The target is an antibiotic biosynthesis monooxygenase from Nocardia, or possibly one domain of it: MTNLVVVARVSATPADADELERRLRLLSDASKTEPGCLEYEVFRSSEHPERFVSIEKYTDADAFAAHRETEHFHSIGLAQVIPMLATRDIQVYPADSRLG

The starting binder is an antibody Fv, with each chain numbered sequentially: VH: EVQLQQSGAELVRAGSSVKMSCKASGYTFTASYMNWVKQRPGQGLEWIGYISPKFGKTKYNEKFKGKTTLTVDKSSSTAYMQLRSLTSEDSAVYFCARDTGKGWFAILDYWGQGTTLTVSS VL: DIQMTQTTSSLSASLGDRVTISCRASQDLFGLVNWYQQKPDGTVSLLIYYSSKLASGVPSRFSGSGSGTDYSLTISNLEQEDIATYFCQQSPQLPPTFGGGTKLEIK

Predicted starting complex, target first:
């Protein structure tokens, strides 16, 4: 089975940037409790502080599907994060061993 | 009941511009991204881009950058798409389509009836 | 961009038949595939999202399945109103891309 990587590029308005960071942190902390979530890190752009990237890794497609069914995905992800996003660009890749 | 009502068919000359509309009703217009999709006969469907009506921010398919401009008017719950420098390749049916809002990924749950654009030389 | 291929552009079947429409991707989609129906009058509606979940109001005779690069839409017990063109669409990467469509006709 191939691990998968999610790269989520999201932004808020400048006024909402600090709040988006707080909500993304809550989602990250909860997601790390999932047995199928191998990595979850959130980065804030230093040059464009309203822009964020989360880099996530799951054991397989079933683990990512399970992530989307969790209570924290619905209560934090869908209810709190998604409504405040000015833009979003989500890319899912196989996390193949081909580095370099 | 969610409805997306698009403006009527357009016949325009090559080299000109056109602006078509998509009026939304039956939901909170600012709660969902509005997408635009092109359908040419025999070419299938192509995603053009989206606009966030709440924030006015856009994301474009690279193929359509420079060709298209997406805007909204929140007060009338209407999304607009302008196409510039028209050629025969722009002759197509254009759909607006709502993102479901049920996740991070593009899932287009309601579509307008389509606007047919014919570009004459 | 992820390329989506529906090799069958046209399909004929009889009322009551079980029909399967296939879609293949140029890379793993991780189950993130949607299916749309376009009626002859041009009306488009969502049928299936996340490979196998039925959209609101869609009859249970529609189902979706697949994994990796291969996905399918199945219509059990084909009805007259199912005359349409069916498109798959990938979600895991921007831009979302569509298959070329499969036109379903009743014999």
């Amino acid at each position: 089975m191939t691990n998968l990587v999610v790269v989520a590029r999201v932004s808020a308005t400048p006024a909402d940037a600090d709040e988006l960071e707080r909500r993304l942190r809550l989602l990250s902390d909860a997601s790390k409790t999932e047995p199928g979530c191998l990595e979850y890190e959130v980065f804030r752009s230093s040059e464009h502080p309203e822009r964020f990237v989360s880099i996530e890794k799951y054991t397989d497609a079933d683990a990512f599907a399970a992530h989307r069914e969790t209570e924290h995905f619905h209560s934090i992800g869908l209810a709190q994060v998604i409504p405040m996003l000015a833009t979003r660009d989500i890319q899912v890749y196989p996390a193949d061993s081909r580095l370099g | 009941e969610v409805q997306l009502q698009q403006s009527g068919a357009e016949l325009v000359r090559a080299g000109s511009s056109v602006k078509m509309s998509c009026k939304a009703s039956g939901y909170t217009f600012t709660a969902s991204y509005m997408n635009w999709v092109k359908q040419r006969p025999g070419q299938g469907l192509e995603w053009i881009g989206y606009i966030s009506p709440k924030f006015g921010k856009t994301k474009y398919n690279e193929k359509f950058k420079g060709k298209t401009t997406l805007t909204v008017d929140k007060s009338s719950s209407t999304a607009y798409m302008q196409l510039r420098s028209l050629t025969s390749e722009d002759s197509a049916v254009y759909f607006c389509a709502r993102d479901t809002g049920k996740g991070w990924f593009a899932i287009l749950d309601y579509w307008g009836q389509g606007t047919t654009l014919t570009v004459s030389s | 961009d992820i390329q989506m291929t529906q090799t069958t552009s046209s399909l004929s079947a009889s009322l009551g038949d079980r029909v399967t429409i296939s879609c293949r991707a140029s890379q793993d989609l991780f189950g993130l595939v949607n299916w749309y129906q376009q009626k002859p009058d041009g009306t488009v509606s969502l049928l299936i999202y996340y490979s196998s979940k039925l959209a609101s109001g869609v009859p249970s005779r529609f189902s979706g399945s697949g994994s990796g690069t291969d996905y399918s839409l199945t219509i059990s017990n084909l009805e007259q109103e199912d005359i349409a063109t069916y498109f798959c669409q990938q979600s895991p990467q921007l831009p979302p891309t569509f298959g070329g469509g499969t036109k379903l006709e009743i014999k």

The site follows a target strand from Ala86 to Pro94 and takes in the preceding loop residue, Leu85. Neighbouring helices contribute hydrophobic side chains, including Phe64, Phe73, Val81 and Ile82, and the charged Arg68 and Glu69. Every structure and binding outcome described here is computed, with none measured experimentally.

Mutating heavy-chain aspartate 99 to serine is predicted to be very harmful. The aspartate, in CDR-H3, forms a salt bridge with the target's Arg88, and without it the model finds no reliable pose. Serine is shorter and uncharged, so the loss of this charge pairing is the likely cause.

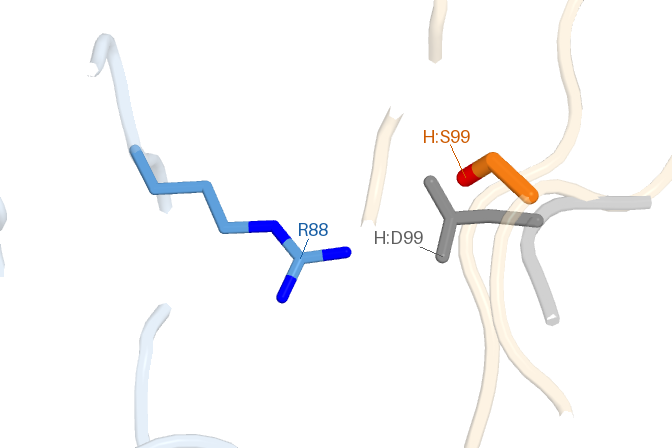
Heavy-chain aspartate 99 to serine, overlaid on the earlier pose beside target Arg88, with the old side chain gray, the new one orange and target residues blue. Each close-up shows one of several predicted models, with close polar atoms joined by dashes; only those that persist from model to model count as bonds in the text.

A variant combining light-chain leucine 32 to aspartate and leucine 94 to tryptophan is much less likely to bind, by the model. Leu32 grazes the target's Phe64, Arg68 and Val92, while Leu94 rests on target Asp89 and hydrogen-bonds through its backbone to Gln91. The variant cannot be placed with confidence. Either a charge near hydrophobic residues or a bulky ring against the strand could be responsible.

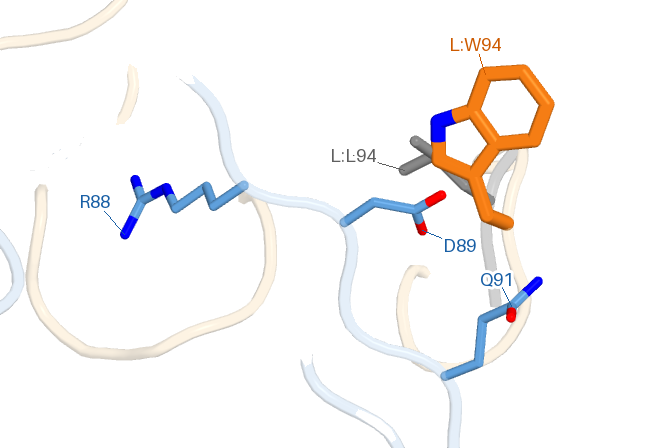
Light-chain leucine 94 to tryptophan, with target Arg88, Asp89 and Gln91.

Heavy-chain lysine 59 to glutamine, together with phenylalanine 105 to tyrosine, is predicted to be harmful. Lys59 lies against the target's Asp89, which the neutral glutamine hardly reaches. Tyr105 keeps the phenylalanine's contacts with target Phe64, Ile90 and Val92, and heavy-chain Trp104 gains one with target Leu27. The cost may come from removing a positive charge near an acid, or from adding a hydroxyl to a hydrophobic patch.

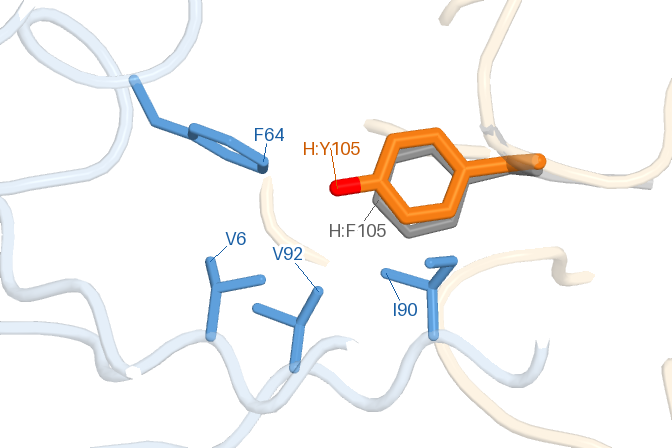
Heavy-chain phenylalanine 105 to tyrosine, with target Val6, Phe64, Ile90 and Val92.

Pairing heavy-chain aspartate 99 to phenylalanine with light-chain leucine 32 to valine makes predicted binding far less likely. No dependable pose remains. Valine shortens a side chain that only brushes the target, whereas phenylalanine removes the salt bridge to target Arg88. The earlier serine result makes the missing acid a sufficient explanation, although the valine's effect is unknown.

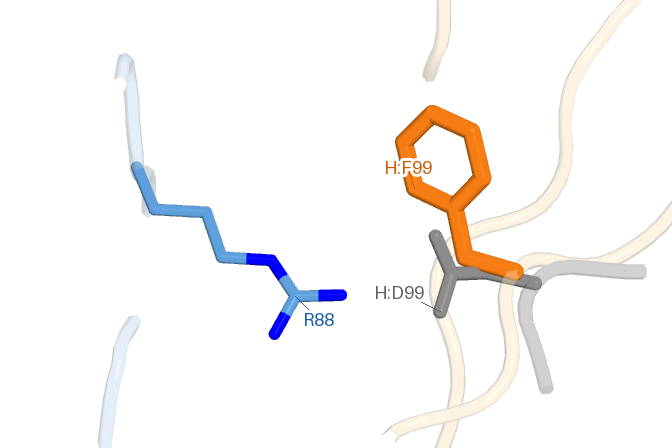
Heavy-chain aspartate 99 to phenylalanine, overlaid on the earlier pose beside target Arg88.

Light-chain tyrosine 50 to glutamine is predicted to be harmless, but brings no gain. The tyrosine, in CDR-L2, makes only glancing contact with the target's Arg68, and glutamine makes no lasting contact at all. This ring appears to contribute little, and the starting sequence remains the best design so far.

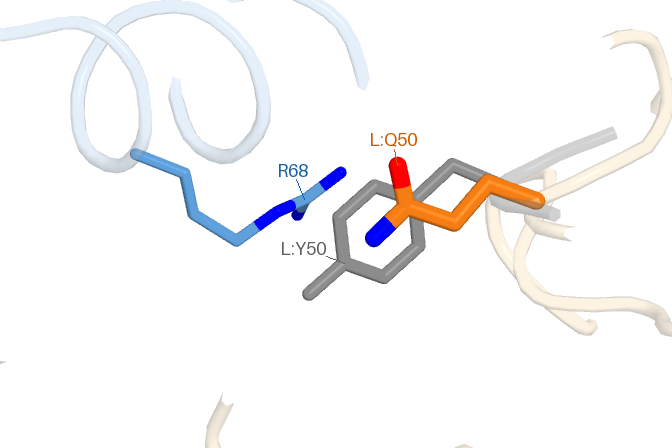
Light-chain tyrosine 50 to glutamine, with target Arg68.

With heavy-chain serine 52 to tyrosine and glycine 103 to aspartate, the model makes binding less likely. Ser52 skims the target's Leu85 and Ala86, and the tyrosine settles against Ala86. Asp103 preserves the glycine's backbone hydrogen bond to target Arg88. Elsewhere, heavy-chain Trp104 reaches target Gly77, but heavy-chain Tyr33 loses its hydrogen bond to the backbone of target Leu85. Enlarging two small residues may disturb the fit, though neither mutation can be blamed individually.

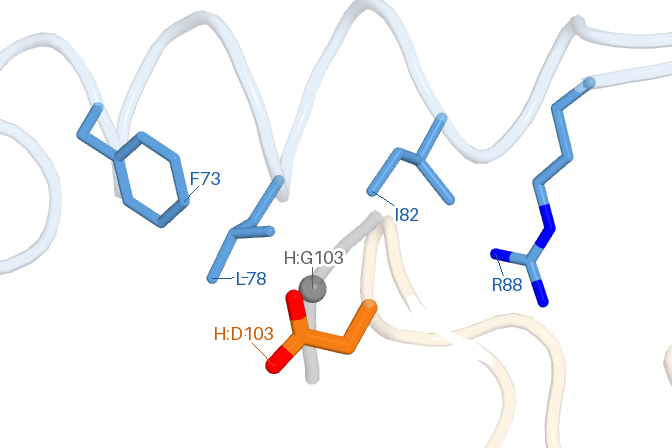
Heavy-chain glycine 103 to aspartate, with target Phe73, Leu78, Ile82 and Arg88.

Changing heavy-chain phenylalanine 55 to threonine carries a large predicted penalty. This CDR-H2 ring spans the target's Thr13, Met84, Leu85 and Ala86, of which threonine retains only Ala86. Heavy-chain Trp104 also loses touch with target Leu85, and a new hydrogen bond from heavy-chain Lys54 to the backbone of target Pro83 does not compensate. The patch seems to need a broad hydrophobic side chain to cover it.

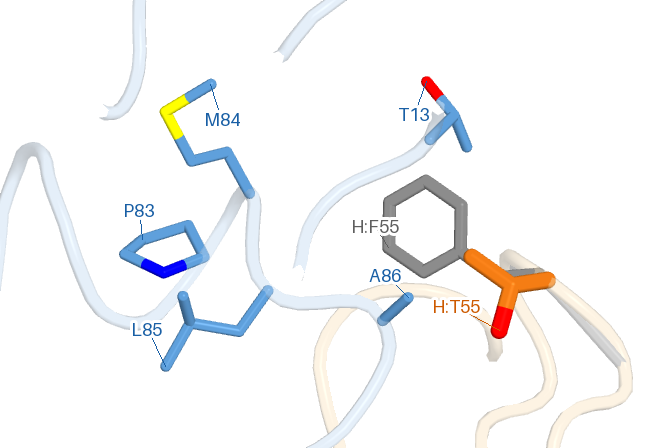
Heavy-chain phenylalanine 55 to threonine, with target Thr13, Pro83, Met84, Leu85 and Ala86.

Heavy-chain glycine 103 to leucine and light-chain phenylalanine 30 to glutamate are together predicted to be very harmful. Gly103 bonds through its backbone to the target's Arg88, and Phe30, in CDR-L1, sits among target Leu4, Ala61, Val92, Tyr93 and Pro94. The variant has no convincing pose. Glutamate is a poor chemical match for that largely nonpolar surface, and leucine may also strain or crowd CDR-H3.

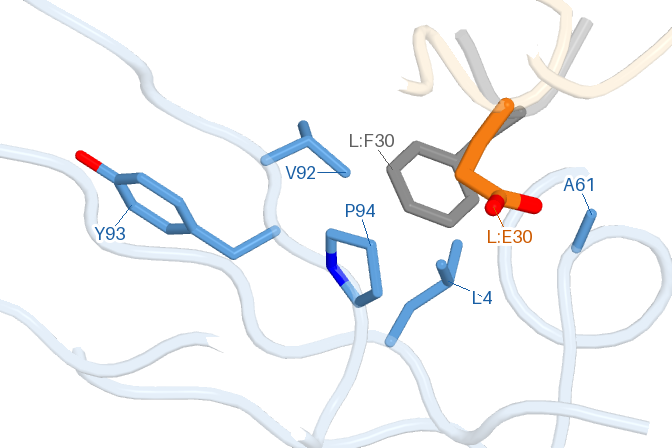
Light-chain phenylalanine 30 to glutamate, with target Leu4, Ala61, Val92, Tyr93 and Pro94.

Heavy-chain serine 52 to phenylalanine, on its own, leaves the antibody much less likely to bind, by the model. The serine's faint contact with target Leu85 and Ala86 gives way to an uncertain pose. Both aromatic replacements at this position occur in poorer variants, which suggests limited room, although the contacts do not explain why the tyrosine variant keeps its pose.

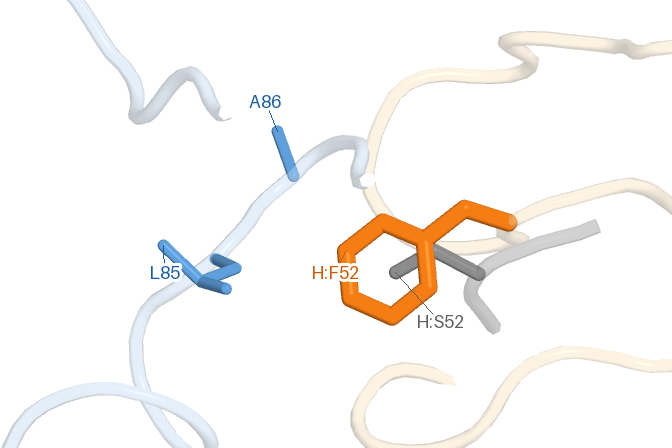
Heavy-chain serine 52 to phenylalanine, with target Leu85 and Ala86.

The combination of heavy-chain tyrosine 33 to isoleucine and light-chain phenylalanine 30 to tyrosine is predicted to be strongly harmful. Tyr33, in CDR-H1, lies against the target's Arg88 and hydrogen-bonds to the backbone of Leu85. Isoleucine offers neither a flat ring nor a hydroxyl, while Tyr30 brings a polar group to the patch around target Leu4 and Pro94. With no reliable pose, these possible causes cannot be separated.

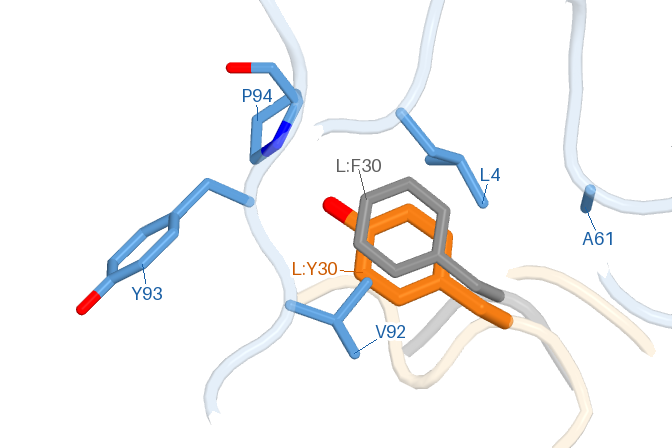
Light-chain phenylalanine 30 to tyrosine, with target Leu4, Ala61, Val92, Tyr93 and Pro94.

Heavy-chain tyrosine 33 to phenylalanine with tryptophan 104 to phenylalanine is predicted to be helpful, and both mutations pass into the best design so far. Phe33 stays against the target's Arg88 but gives up the hydrogen bond to Leu85, so that bond is dispensable here. Phe104 meets the same target residues as the tryptophan: Phe73, Val81, Ile82, Leu85 and Ile90. Light-chain Gln93 loses contact with target Tyr93. Both mutations keep an aromatic ring and remove a polar group, but the contacts do not account for the gain.

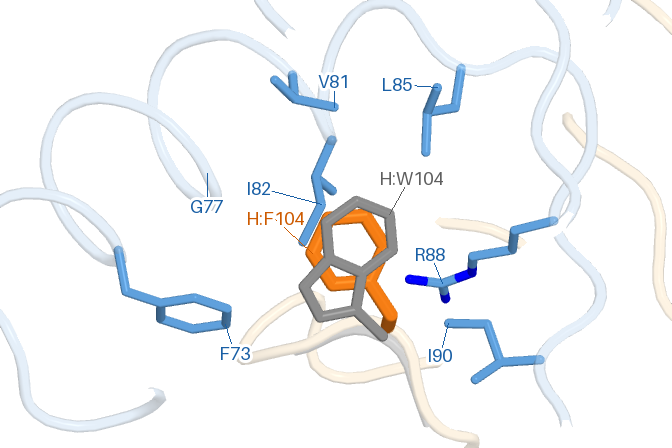
Heavy-chain tryptophan 104 to phenylalanine, with target Phe73, Gly77, Val81, Ile82, Leu85, Arg88 and Ile90.

Mutating heavy-chain leucine 108 to phenylalanine leaves predicted binding about the same. Neither side chain makes a persistent contact with the target from this part of CDR-H3, which is consistent with the neutral result. The mutation is not retained at this step.

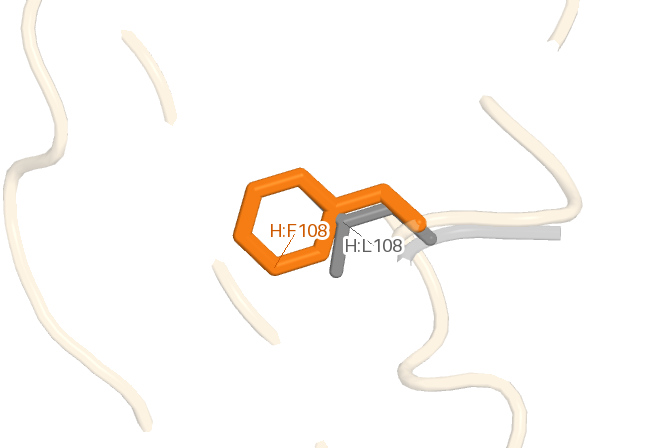
Heavy-chain leucine 108 to phenylalanine, with no target residue near enough to draw.

When heavy-chain leucine 108 to phenylalanine is joined by light-chain proline 92 to alanine, the variant is more likely to bind, by the model, and becomes the best design so far. Phe108 still lies away from the target. Ala92, in CDR-L3, keeps the backbone-to-backbone hydrogen bond with target Val92 but loses the proline's packing against it, and light-chain Leu32 now packs there. Because Phe108 alone is neutral, the alanine probably supplies the gain, alone or in concert with it. Removing the proline ring may let the light-chain loops settle against the strand.

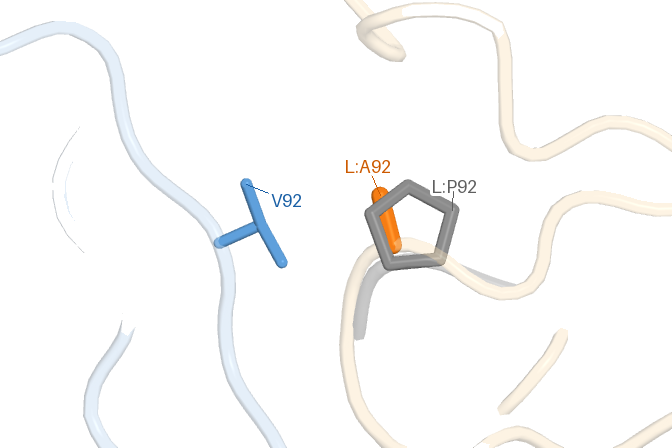
Light-chain proline 92 to alanine, with target Val92.

Heavy-chain lysine 54 to arginine plus phenylalanine 105 to isoleucine is predicted to be harmless, with no benefit, and is not carried forward. Arg54 turns a marginal contact with the target's Pro83 into a hydrogen bond to its backbone. Ile105 keeps target Ile90 but no longer reaches Phe64 or Val92. Meanwhile heavy-chain Phe104 picks up target Val10, and heavy-chain Lys57 loses target Thr87. Gains and losses may cancel, or each may simply be small.

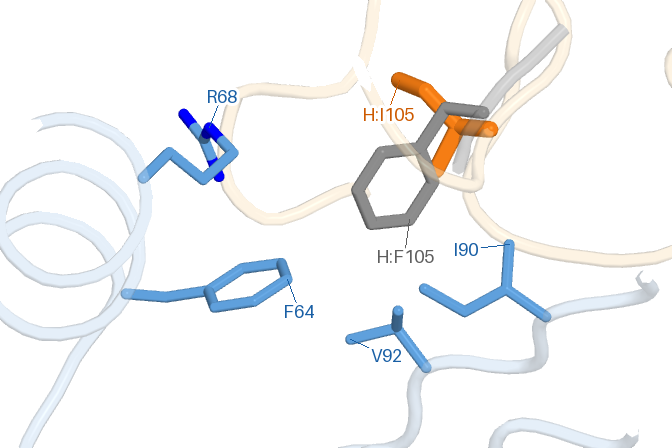
Heavy-chain phenylalanine 105 to isoleucine, with target Phe64, Arg68, Ile90 and Val92.

The model rates heavy-chain lysine 57 to serine as helpful, and it joins the best design so far. The lysine lies across the target's Ala86 and Thr87. Serine gives up Thr87 but stays against Ala86 and hydrogen-bonds to its backbone, while heavy-chain Lys54 gains a bond to the backbone of target Pro83. A short hydroxyl side chain appears to suit this exposed backbone better than a long, flexible one.

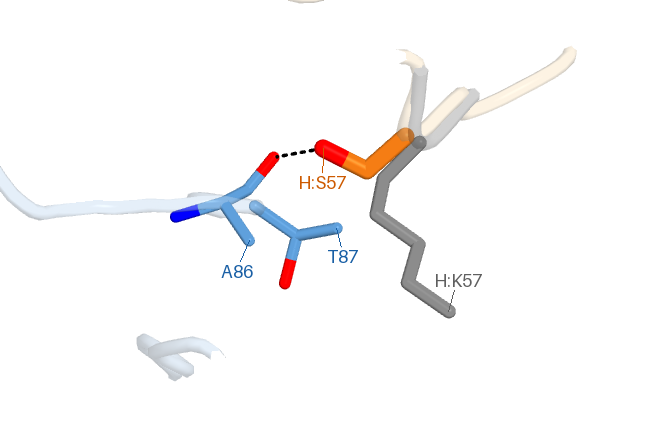
Heavy-chain lysine 57 to serine, with target Ala86 and Thr87.

Combining heavy-chain phenylalanine 104 to valine with light-chain phenylalanine 30 to arginine is predicted to do great harm. Val104 loses the target's Phe73, Val81, Ile82 and Leu85, keeping Ile90 and gaining contact with Arg68 and a backbone hydrogen bond to Arg88. Arg30 retains only target Leu4 and Pro94, and light-chain Leu94 loses its bond to target Gln91. Two hydrophobic patches lose much of their cover at once, which plausibly explains the decline without showing which matters more.

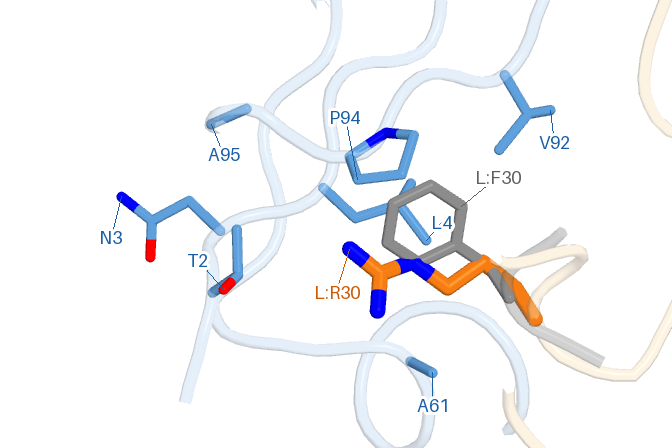
Light-chain phenylalanine 30 to arginine, with target Thr2, Asn3, Leu4, Ala61, Val92, Pro94 and Ala95.

Light-chain tyrosine 50 to phenylalanine and leucine 94 to aspartate together make little predicted difference, and neither is kept. Tyr50 by now rests on the target's Arg68, as does its replacement, and heavy-chain Phe105 gains contact with that arginine too. Asp94 preserves the leucine's contacts with target Asp89 and Gln91 and adds hydrogen bonds to the backbone of Ile90. It also places a negative charge close to Asp89, and that repulsion may offset the new bonds.

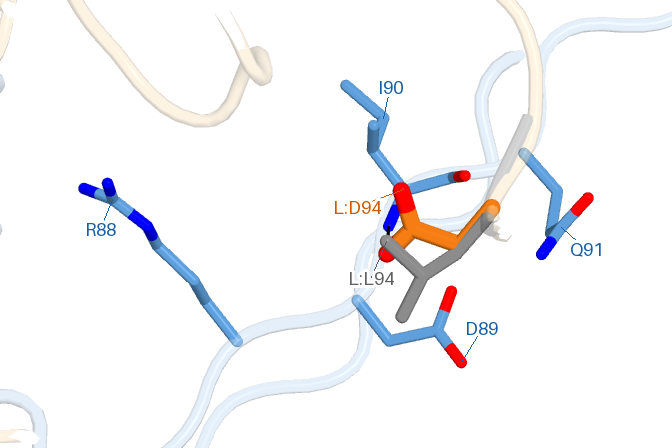
Light-chain leucine 94 to aspartate, with target Arg88, Asp89, Ile90 and Gln91.

Reverting heavy-chain phenylalanine 104 to tryptophan is predicted to be neutral, so the phenylalanine stays. The larger ring keeps the target's Phe73, Val81, Ile82, Leu85 and Ile90 and extends to Val10. Either aromatic seems to fill this pocket adequately. This hints that the earlier paired gain owes more to heavy-chain Phe33, although the surrounding sequence has since changed.

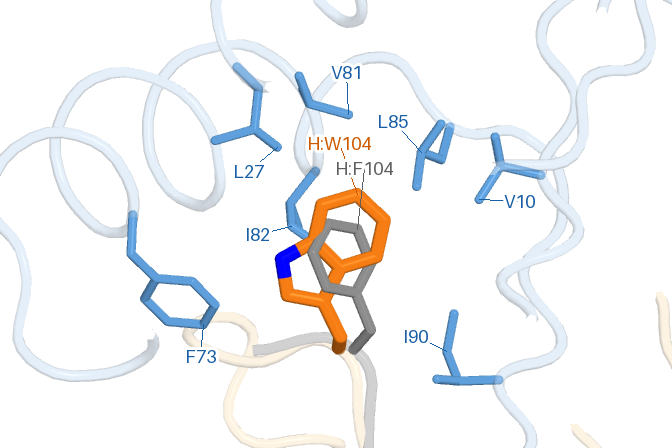
Heavy-chain phenylalanine 104 to tryptophan, with target Val10, Leu27, Phe73, Val81, Ile82, Leu85 and Ile90.

The best design overall carries heavy-chain Phe33, Ser57, Phe104 and Phe108 and light-chain Ala92. By the model, it has a confident interface and is far more likely to bind than the starting antibody.

Its sequence is: VH: EVQLQQSGAELVRAGSSVKMSCKASGYTFTASFMNWVKQRPGQGLEWIGYISPKFGSTKYNEKFKGKTTLTVDKSSSTAYMQLRSLTSEDSAVYFCARDTGKGFFAIFDYWGQGTTLTVSS VL: DIQMTQTTSSLSASLGDRVTISCRASQDLFGLVNWYQQKPDGTVSLLIYYSSKLASGVPSRFSGSGSGTDYSLTISNLEQEDIATYFCQQSAQLPPTFGGGTKLEIK

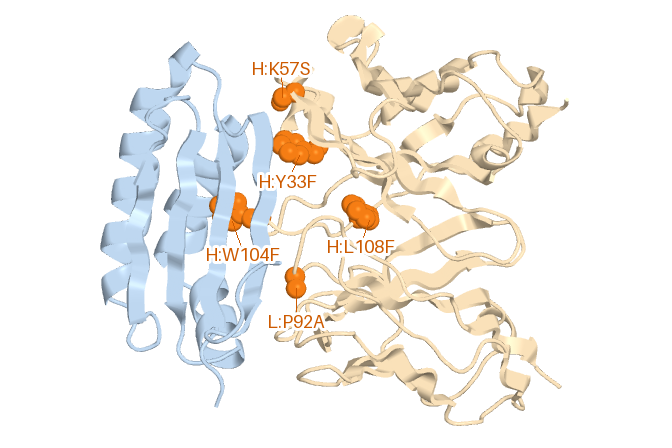
The final complex, with the target pale blue, the binder pale orange and the side chains that differ from the start shown as orange spheres.

Against this target, the predictions favor a binder that pairs with the strand and covers the hydrophobic patches beside it. The target's Arg88 is best met by aspartate at heavy-chain 99, supported by a ring at heavy-chain 33 and by hydrogen bonds involving heavy-chain Tyr50 and Gly103. The patches favor phenylalanine at heavy-chain 55 and light-chain 30, and phenylalanine or tryptophan at heavy-chain 104, though the evidence for light-chain 30 comes only from paired mutations. Heavy-chain 105 appears to accept either phenylalanine or isoleucine against target Ile90.

Along the strand, the model prefers small residues that leave room for backbone hydrogen bonds, namely serine at heavy-chain 57 and, probably, alanine at light-chain 92. Light-chain 50 and heavy-chain 108 are comparatively tolerant. The predictions argue against removing the acid opposite Arg88, putting an aromatic ring at heavy-chain 52, or replacing the rings at heavy-chain 55 and 104 and light-chain 30 with small or charged side chains.